The target is an FAD-binding FR-type domain-containing protein from Candidatus Kaiserbacteria.

Target sequence: MFDVILRACRHPILYSGVRRITTLTFKEKIHETGDIYSFIFTAANLPSWQAGQHSIFTIPARPVEGKTWRPFSVASSPHENEIRIGTIVSAEPSSFKHHLSTLNPGDKIRMFGPYGELYITKKMRHVVGVAGGIGITPFRSIIADLAKNPTDTKLTLIYSAREGQHAYRGDLEKWREQNPNIEIIYTTTPEEVNAELAKQVEAYKNDAHYLLSGPPKMIEALCSKLSESGIAKDHVLNDPFKGY

Starting binder, a 72-residue minibinder: MAKALRKLLKRFLRRAGPNHPLYQLVQENADNDDLDEDDLEEFVVILLAVGDDDFIAAIIDFFDDDDDDDDD

Folding the sequences together gives this model.
Amino acid sequence: MFDVILRACRHPILYSGVRRITTLTFKEKIHETGDIYSFIFTAANLPSWQAGQHSIFTIPARPVEGKTWRPFSVASSPHENEIRIGTIVSAEPSSFKHHLSTLNPGDKIRMFGPYGELYITKKMRHVVGVAGGIGITPFRSIIADLAKNPTDTKLTLIYSAREGQHAYRGDLEKWREQNPNIEIIYTTTPEEVNAELAKQVEAYKNDAHYLLSGPPKMIEALCSKLSESGIAKDHVLNDPFKGY
Amino acid sequence: MAKALRKLLKRFLRRAGPNHPLYQLVQENADNDDLDEDDLEEFVVILLAVGDDDFIAAIIDFFDDDDDDDDD
């Protein structure tokens, strides 16, 4: 805890006094695949952000019980001029997700951010992404942005989803066709993820950056494998959130 | 640890005052006994990422008070 706070005090660019609190207006709920849904929001003055970043969301107008805030990756890219959240809504959702799922068009929520370091920088010539399930959401933003604003960066995304339930696949393939530097490998098992990641690590080693998003246990396992393979810690990026 | 994080949040509340845009959100989390240490740490990370000047000042004061506790 104190180490994180102390590092924050040493890096004033993250703390330049820029306020990133936005009132969002709910537009629509979209069923993607399985129990994955998207929630689309608009606002008159969206902040700038980097594709891949995440935000914290609250629903002040609803009587949410327990933890009243949730982190979500911003699944839309900046050029889409909307905030898209993709998440799992189970048959017995938490209080927060229940209230999220029952919003009516025009209802307001609050967003803090976006922020985070899970994004592509110009120095990254090769990026290997690994998405597990709903961990696709930051990569939807990244890929949409790369299609609209192409760069020299080559992205290989290993996208794992059980039973072939790959959310956003139609849009992802459309954007991939628009940018020859994007490659997407759809997988369904942990063994396939490990095999594909091993190929990328052998090919690039520390010439690539590794961006990870998915279940916490998957992230922990992949981080350990990358470390054991000699990948530098500053070449492995993931969000600090647990759960979702 | 959770006690220290709640003290930090309460220092922010005193500094910022009830008209501050973050006041209600921070007050709810400082008083919410259902939140564990990991939840509070994540919340503090949010406030740091927002870059609010009053919260950054509260962090600085928090570390100064820990160093100067015996001056009173």
């Amino acid at each position: 805890m104190f180490d994180v706070i102390l590092r924050a005090c040493r890096h004033p660019i993250l703390y330049s006094g820029v306020r990133r609190i936005t009132t969002l207006t709910f537009k629509e709920k979209i069923h993607e695949t399985g129990d994955i849904y998207s929630f689309i929001f608009t606002a008159a003055n969206l902040p700038s952000w980097q594709a891949g970043q995440h935000s914290i969301f609250t629903i002040p107008a609803r009587p949410v019980e327990g933890k009243t805030w949730r982190p979500f990756s911003v699944a839309s890219s900046p050029h889409e001029n909307e905030i898209r959240i993709g998440t799992i809504v189970s048959a017995e959702p938490s209080s927060f997700k229940h209230h999220l799922s029952t919003l009516n068009p025009g209802d307001k929520i609050r967003m803090f951010g976006p922020y985070g370091e899970l994004y592509i920088t110009k120095k990254m010539r090769h990026v290997v992404g690994v998405a597990g399930g709903i961990g696709i959401t930051p990569f939807r933003s990244i890929i949409a942005d790369l299609a609209k604003n192409p760069t020299d960066t080559k992205l290989t995304l290993i996208y794992s989803a059980r039973e072939g339930q790959h959310a956003y696949r139609g849009d992802l393939e459309k954007w991939r066709e628009q940018n020859p530097n994007i490659e997407i490998i759809y997988t369904t098992t942990p063994e396939e993820v490990n095999a594909e990641l091993a190929k990328q690590v052998e090919a690039y080693k520390n010439d690539a950056h590794y961006l990870l998003s998915g279940p916490p246990k998957m992230i922990e396992a992949l981080c350990s494998k990358l470390s054991e393979s000699g990948i530098a810690k500053d070449h492995v990026l993931n969000d600090p959130f647990k759960g979702y | 640890m959770a006690k220290a994080l709640r003290k930090l949040l309460k220092r922010f509340l005193r500094r910022a005052g009830p008209n501050h845009p973050l006041y209600q959100l921070v007050q709810e989390n400082a008083d919410n006994d259902d939140l564990d240490e990991d939840d509070l740490e994540e919340f503090v990370v949010i406030l740091l990422a927002v870059g609010d000047d009053d919260f950054i000042a509260a962090i600085i004061d928090f570390f100064d008070d820990d160093d100067d506790d015996d001056d009173d």

Nothing here was measured: every structure and every effect on binding is a computed prediction.

With L48→F + F62→K, the binder is predicted to grip the target about as well as the starting design. The edits put an aromatic ring on binder helix 3 and trade one for a charge on helix 4. Neither version settles into a reliable position on the target, so there are no contacts to compare. The starting design remains the current lead.

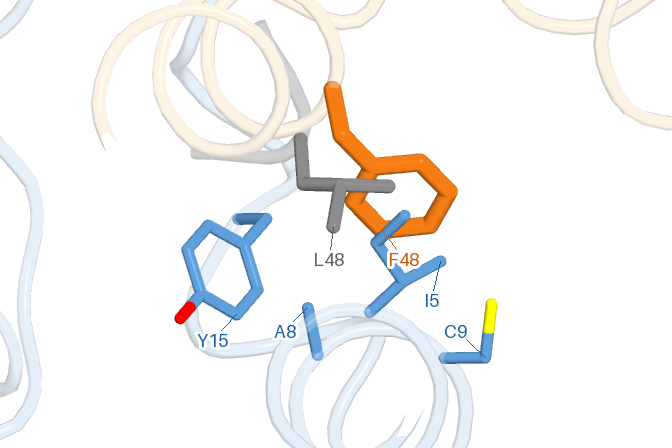
L48→F near target I5, A8, C9 and Y15, with the old side chain in gray, the new one in orange and target residues in blue. The close-ups each come from a single predicted structure, whose polar contacts are dashed; some don't hold up in repeat predictions, and the text doesn't count them.

In the A4→S + E42→Q mutant, the modelled hold on the target is essentially unchanged. Adding a hydroxyl to helix 1 and removing a negative charge from helix 3 leaves the binder's placement uncertain, and neither edit is kept.

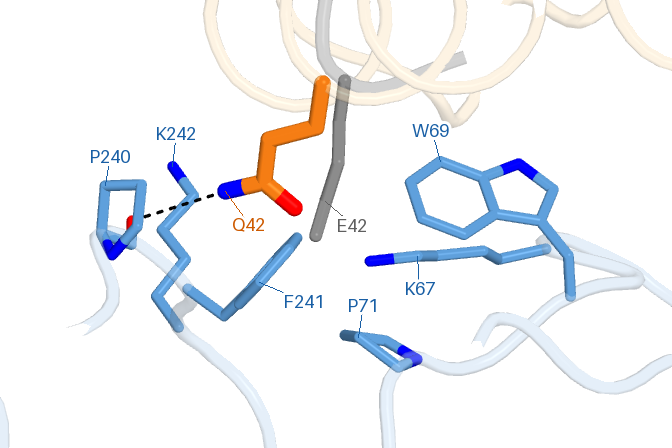
E42→Q with target K67, W69, F241 and K242.

For E41→A + L48→A, the prediction is an improvement. The binder now takes up a definite position, with A41 against target M1 and F2, and A48 against target A8 and C9. Smaller side chains may let helix 3 approach this largely nonpolar patch, though the effects of the two alanines can't be separated. This mutant becomes the current lead.

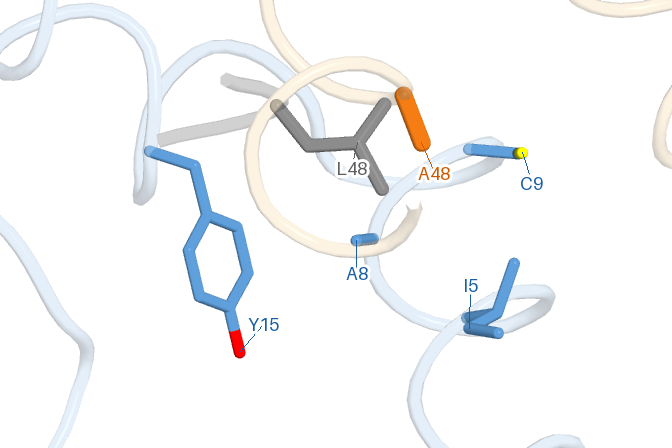
L48→A with target I5, A8, C9 and Y15.

If you make I46→H + A49→G, predicted binding goes up. Binder I46 lay against target V18, I56 and F241. The histidine keeps the last two, adds W69, P71 and Y115, and hydrogen bonds to Y115, as does its backbone. A ring that can both pack and hydrogen bond seems well suited to these aromatic neighbors.

Meanwhile, binder position 49 gives up target Y15 and only grazes Y115, binder V50 gains target F112, and binder D39 loses a salt bridge to target K67. The histidine is a tempting explanation, but the glycine could matter too. Both are carried forward.

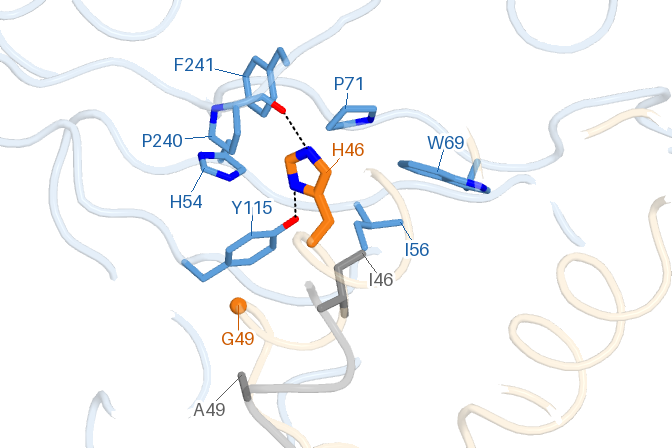
I46→H + A49→G with target H54, I56, W69, Y115 and F241.

The N29→T form of the binder is predicted to grip more tightly. Asparagine and threonine both hydrogen bond to target W69 from helix 2, and binder H46 loses its contact with that tryptophan, so the contacts don't explain the gain. T29 joins the current lead.

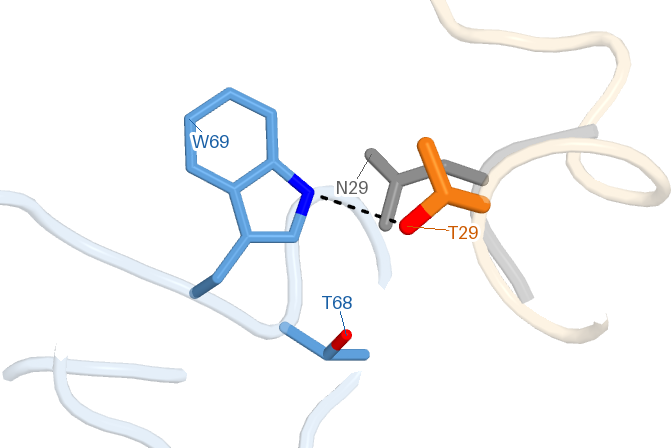
N29→T with target T68 and W69.

E37→L + I56→E may render the binder less potent than the current lead, going by the prediction. Binder E37 rested against target M1, while the leucine finds no lasting partner. On helix 4, binder I56 had no regular target contact, and the glutamate reaches target P12. Binder D38 also picks up target K242. Placing a charge against a nonpolar proline may be costly, but either edit could be responsible, and both are dropped.

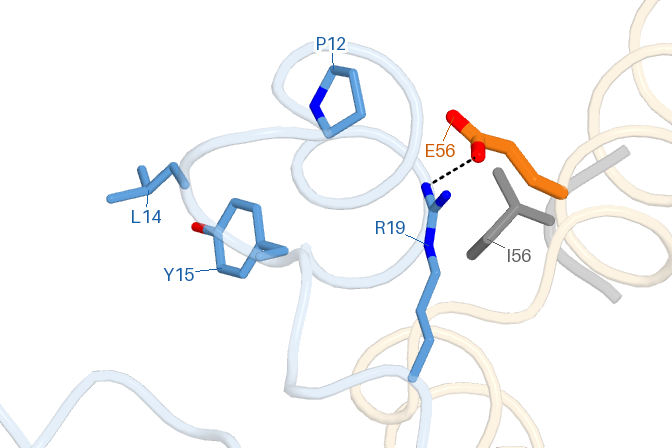
Binder edit I56→E with target P12, L14, Y15 and R19.

With N32→Q + F62→M, the binder is expected to grip the target worse. The longer amide at loop position 32 preserves the hydrogen bond to the backbone of target G66. Position 62 stays peripheral, brushing target I5 instead of F2, and binder A48 gains contact with target A8. Little here accounts for the decline. The current lead stands.

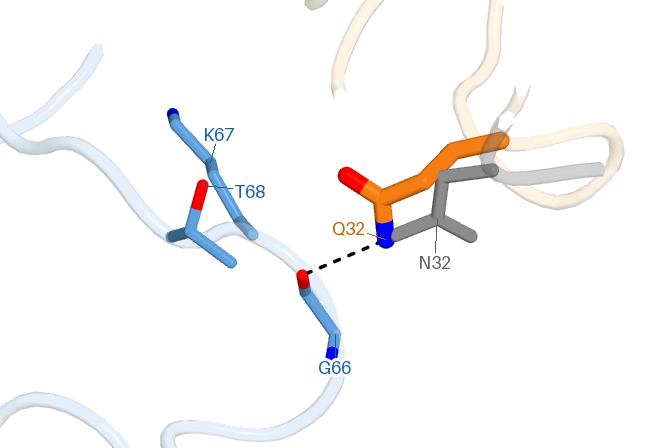
N32→Q with target G66, K67 and T68.

In the L22→V + N32→I mutant, the predicted hold is far weaker. Binder L22 leaned on target F112, and binder N32 hydrogen bonded to the backbone of target G66. Now the binder can't be placed reliably at all. Valine has a shorter reach and isoleucine's side chain can't hydrogen bond, so two anchors may have gone at once. The pair is discarded.

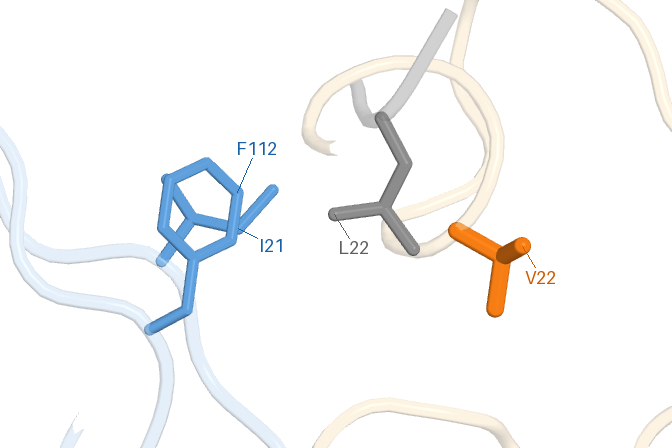
L22→V with target I21 and F112.

For V44→Y + F63→L, the computed result is a setback. Binder V44 sat snugly against target I5, which the bulkier tyrosine hardly reaches. Binder F63 covered target F2, I5 and L6, whereas leucine only skims L6. Both edits thin out the packing on the target's N-terminal helix, a likely reason for the loss, and neither is kept.

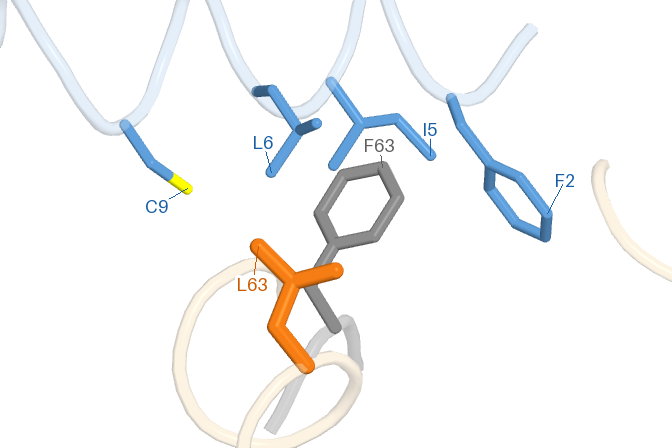
F63→L with target F2, I5, L6 and C9.

If you make T29→V + F63→I, predicted binding goes down. Valine resembles threonine in shape but lacks its hydroxyl, and the hydrogen bond to target W69 disappears. Binder L25 loses W69 as well. Isoleucine at 63 keeps target I5 but lets go of F2 and L6.

New contacts from binder A41 and V44 to target V4, and from binder H46 to target P240, don't compensate. Both replacements for F63 cover less of the target, suggesting that the ring matters, although each came with another edit. The current lead is unchanged.

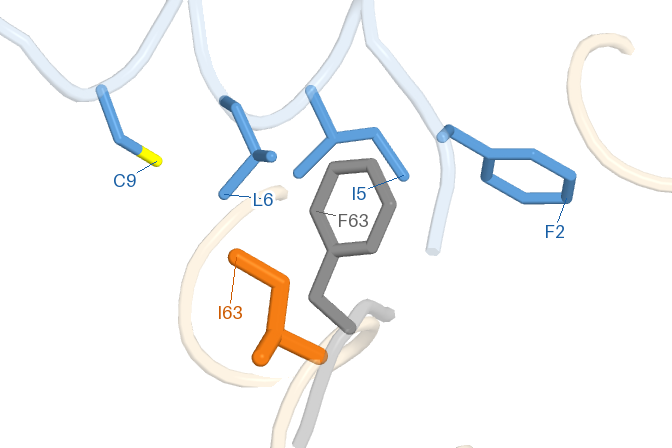
F63→I with target F2, I5, L6 and C9.

The D39→L form is predicted to grip less tightly. In the current lead, binder D39 again has its salt bridge to target K67, while leucine makes only glancing contact with K67 and W69. This edit comes alone, so it is good evidence that a negative charge suits the spot. The aspartate stays.

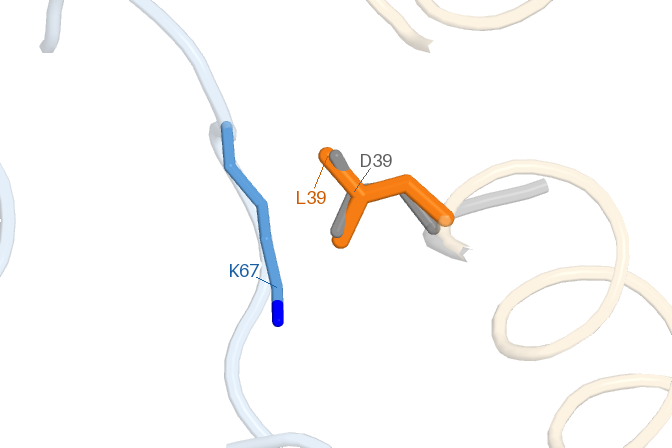
D39→L with target K67.

L25→Y + V50→L may render the binder far less potent, according to the prediction. Binder L25 touched both target W69 and F112, and the tyrosine leaves them for T58. At binder position 50, leucine retains target F112 and Y115 but loses valine's contact with R20. Losing helix 2's hold on those aromatic rings is a plausible cause, though the edit at 50 may share the blame. Neither goes forward.

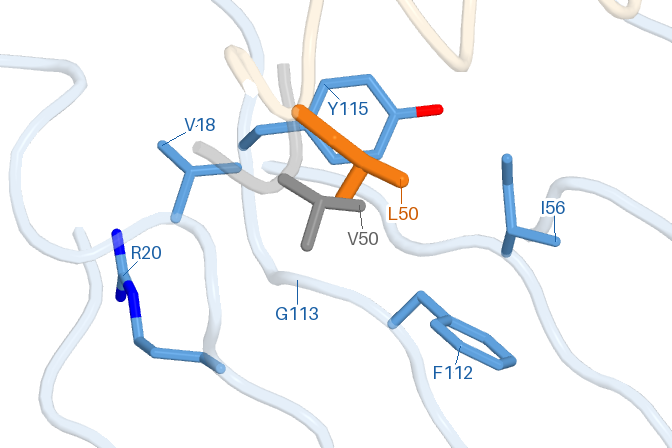
V50→L with target R20, F112 and Y115.

With L5→Y + V45→S, the modelled grip is about the same. Binder L5 only brushed target M1 and I5, whereas tyrosine lies against M1 and hydrogen bonds to its backbone. Binder V45 gives up nonpolar contacts with target V4, I5, A8 and F241, and the serine hydrogen bonds to target R7 instead. The gains and losses may cancel, and the current lead stays.

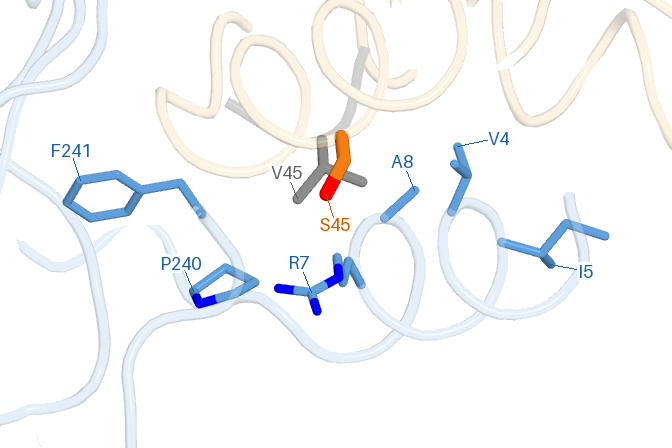
V45→S with target V4, I5, R7, A8 and F241.

In the M1→W + E42→L mutant, the predicted hold is about level with the current lead's. The binder's first residue keeps target F2 but loses target M1. At binder position 42, leucine forfeits a salt bridge to target K67, keeps W69 and adds F241, while binder L47 gains target I56. Extra nonpolar packing may make up for the lost charge pair. The edits are not adopted.

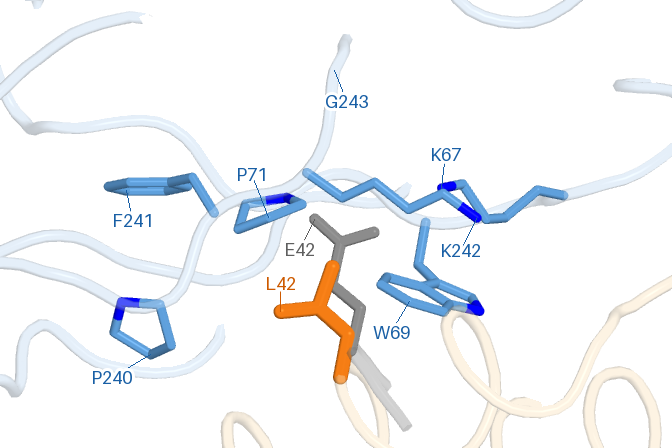
E42→L with target K67, W69 and F241.

For D39→N + L47→V, the prediction is a setback. Asparagine is close to aspartate in size but uncharged, and the salt bridge to target K67 gives way to faint contact with K67 and W69. Binder position 47 just grazes target I56 before and after. The result echoes D39→L and suggests that polarity alone can't replace the charge. Both edits are left behind.

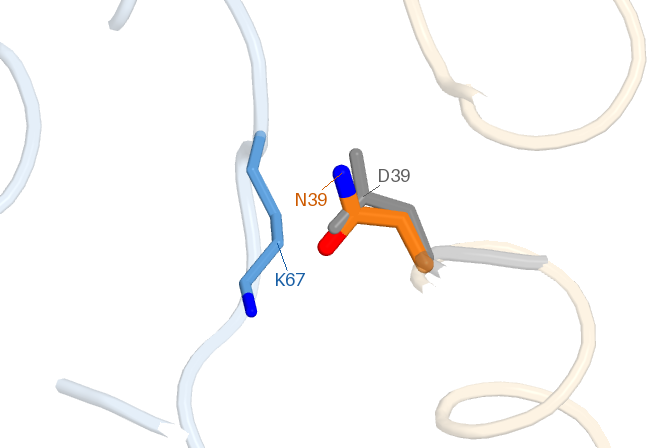
D39→N with target K67, the old binder laid onto the new pose.

If you make E37→A + D64→E, predicted binding goes up. Alanine gives up binder E37's contact with target M1, position 64 has no persistent target contact in either form, and binder P21 loses target I21. The contacts offer no explanation. Alanine and glutamate generally favor helices more than the residues they replace, but that is only a guess at the cause. This mutant becomes the current lead.

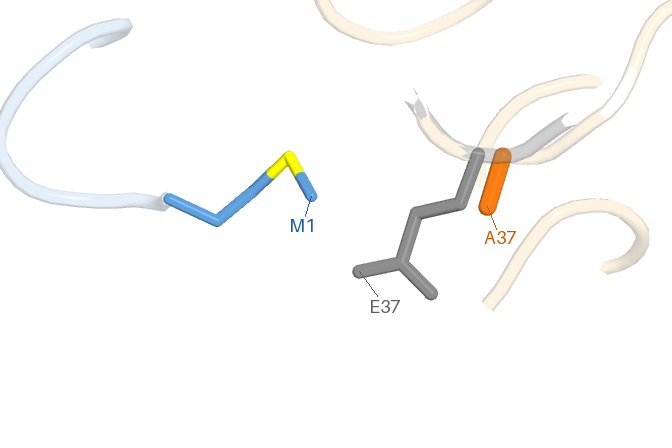
E37→A with target M1.

The K3→R + V50→F form is predicted to grip more tightly. Binder position 3 stays off the interface. At binder position 50, valine touched target F112 and Y115, and phenylalanine keeps both while extending to R19, R20, I21 and G113. A broad, flat ring seems to cover this surface in a way that neither valine nor leucine does.

Binder H46 also gains target H54 and a hydrogen bond to the backbone of P240, and binder E42 hydrogen bonds to the backbone of target K242. Binder M1 loses target M1. The contacts point to F50, though it isn't tested without R3, and both enter the current lead.

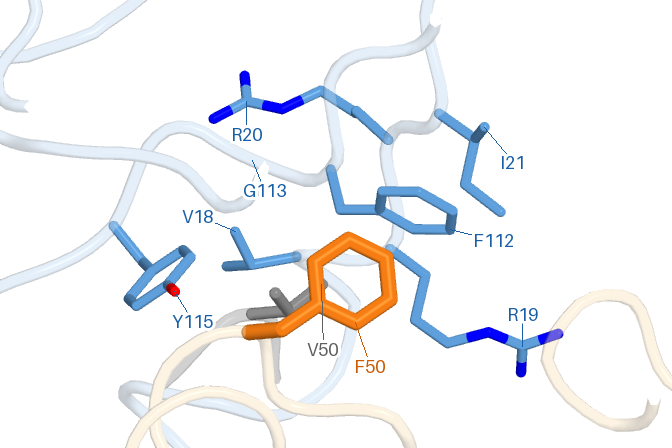
V50→F with target R19, R20, I21, F112, G113 and Y115.

A48→Y + D52→S may render the binder far less potent, as modelled. Binder A48 lightly touched target A8 and Y15, while tyrosine presses against A8 and hydrogen bonds to its backbone. Serine at loop position 52 loses the aspartate's salt bridge to target R19. Binder I56 gains target Y15, and binder A41 loses target M1. The bulky ring may nudge helix 3 out of place, the missing charge may hurt, or both. The pair is dropped.

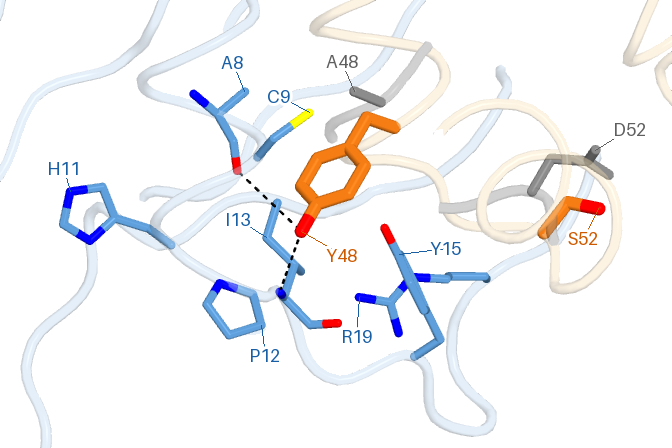
A48→Y + D52→S with target A8, C9, Y15 and R19.

The best design overall is therefore the K3→R + V50→F mutant, which also carries N29→T, E37→A, E41→A, I46→H, L48→A, A49→G and D64→E. It is predicted to bind far better than the starting design, with a confidently modelled interface.

Final binder: MARALRKLLKRFLRRAGPNHPLYQLVQETADNDDLDADDLAEFVVHLAGFGDDDFIAAIIDFFEDDDDDDDD

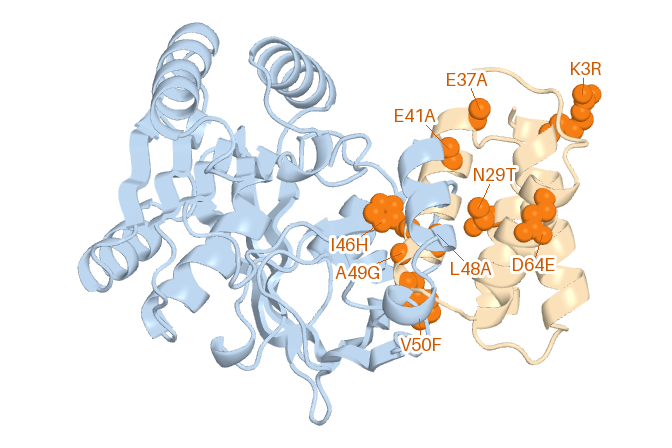
The final complex, with the target in pale blue, the binder in pale orange and side chains that differ from the start as orange spheres.

So what does this target want? The predictions favor an interface centered on binder helix 3, with a histidine at 46 that nestles among target H54, I56, P71 and F241 and hydrogen bonds to Y115 and the backbone of P240. Beside it, they favor a large aromatic at 50, spanning target R19 to I21, F112 and Y115. Small residues at binder positions 41, 48 and 49 accompany the gains.

Around that center, the favored designs have leucines at 22 and 25 against target F112, with L25 also on W69. They keep hydrogen-bonding side chains at 29 for target W69 and at 32 for the backbone of G66, with threonine preferred over asparagine at 29. Binder V44 and F63 cover target I5, and F63 also reaches F2. Acidic residues at 39 and 52 pair with target K67 and R19, while binder E42 and V45 appear more negotiable.

The predictions disfavor removing the charge at 39, shrinking the side chains at 22 or 63, stripping the polar groups from 29 or 32, losing the acid at 52, and putting tyrosine at 25, 44 or 48. Apart from the results for N29→T and D39→L, these lessons rest on paired edits, so they are leanings to test one position at a time.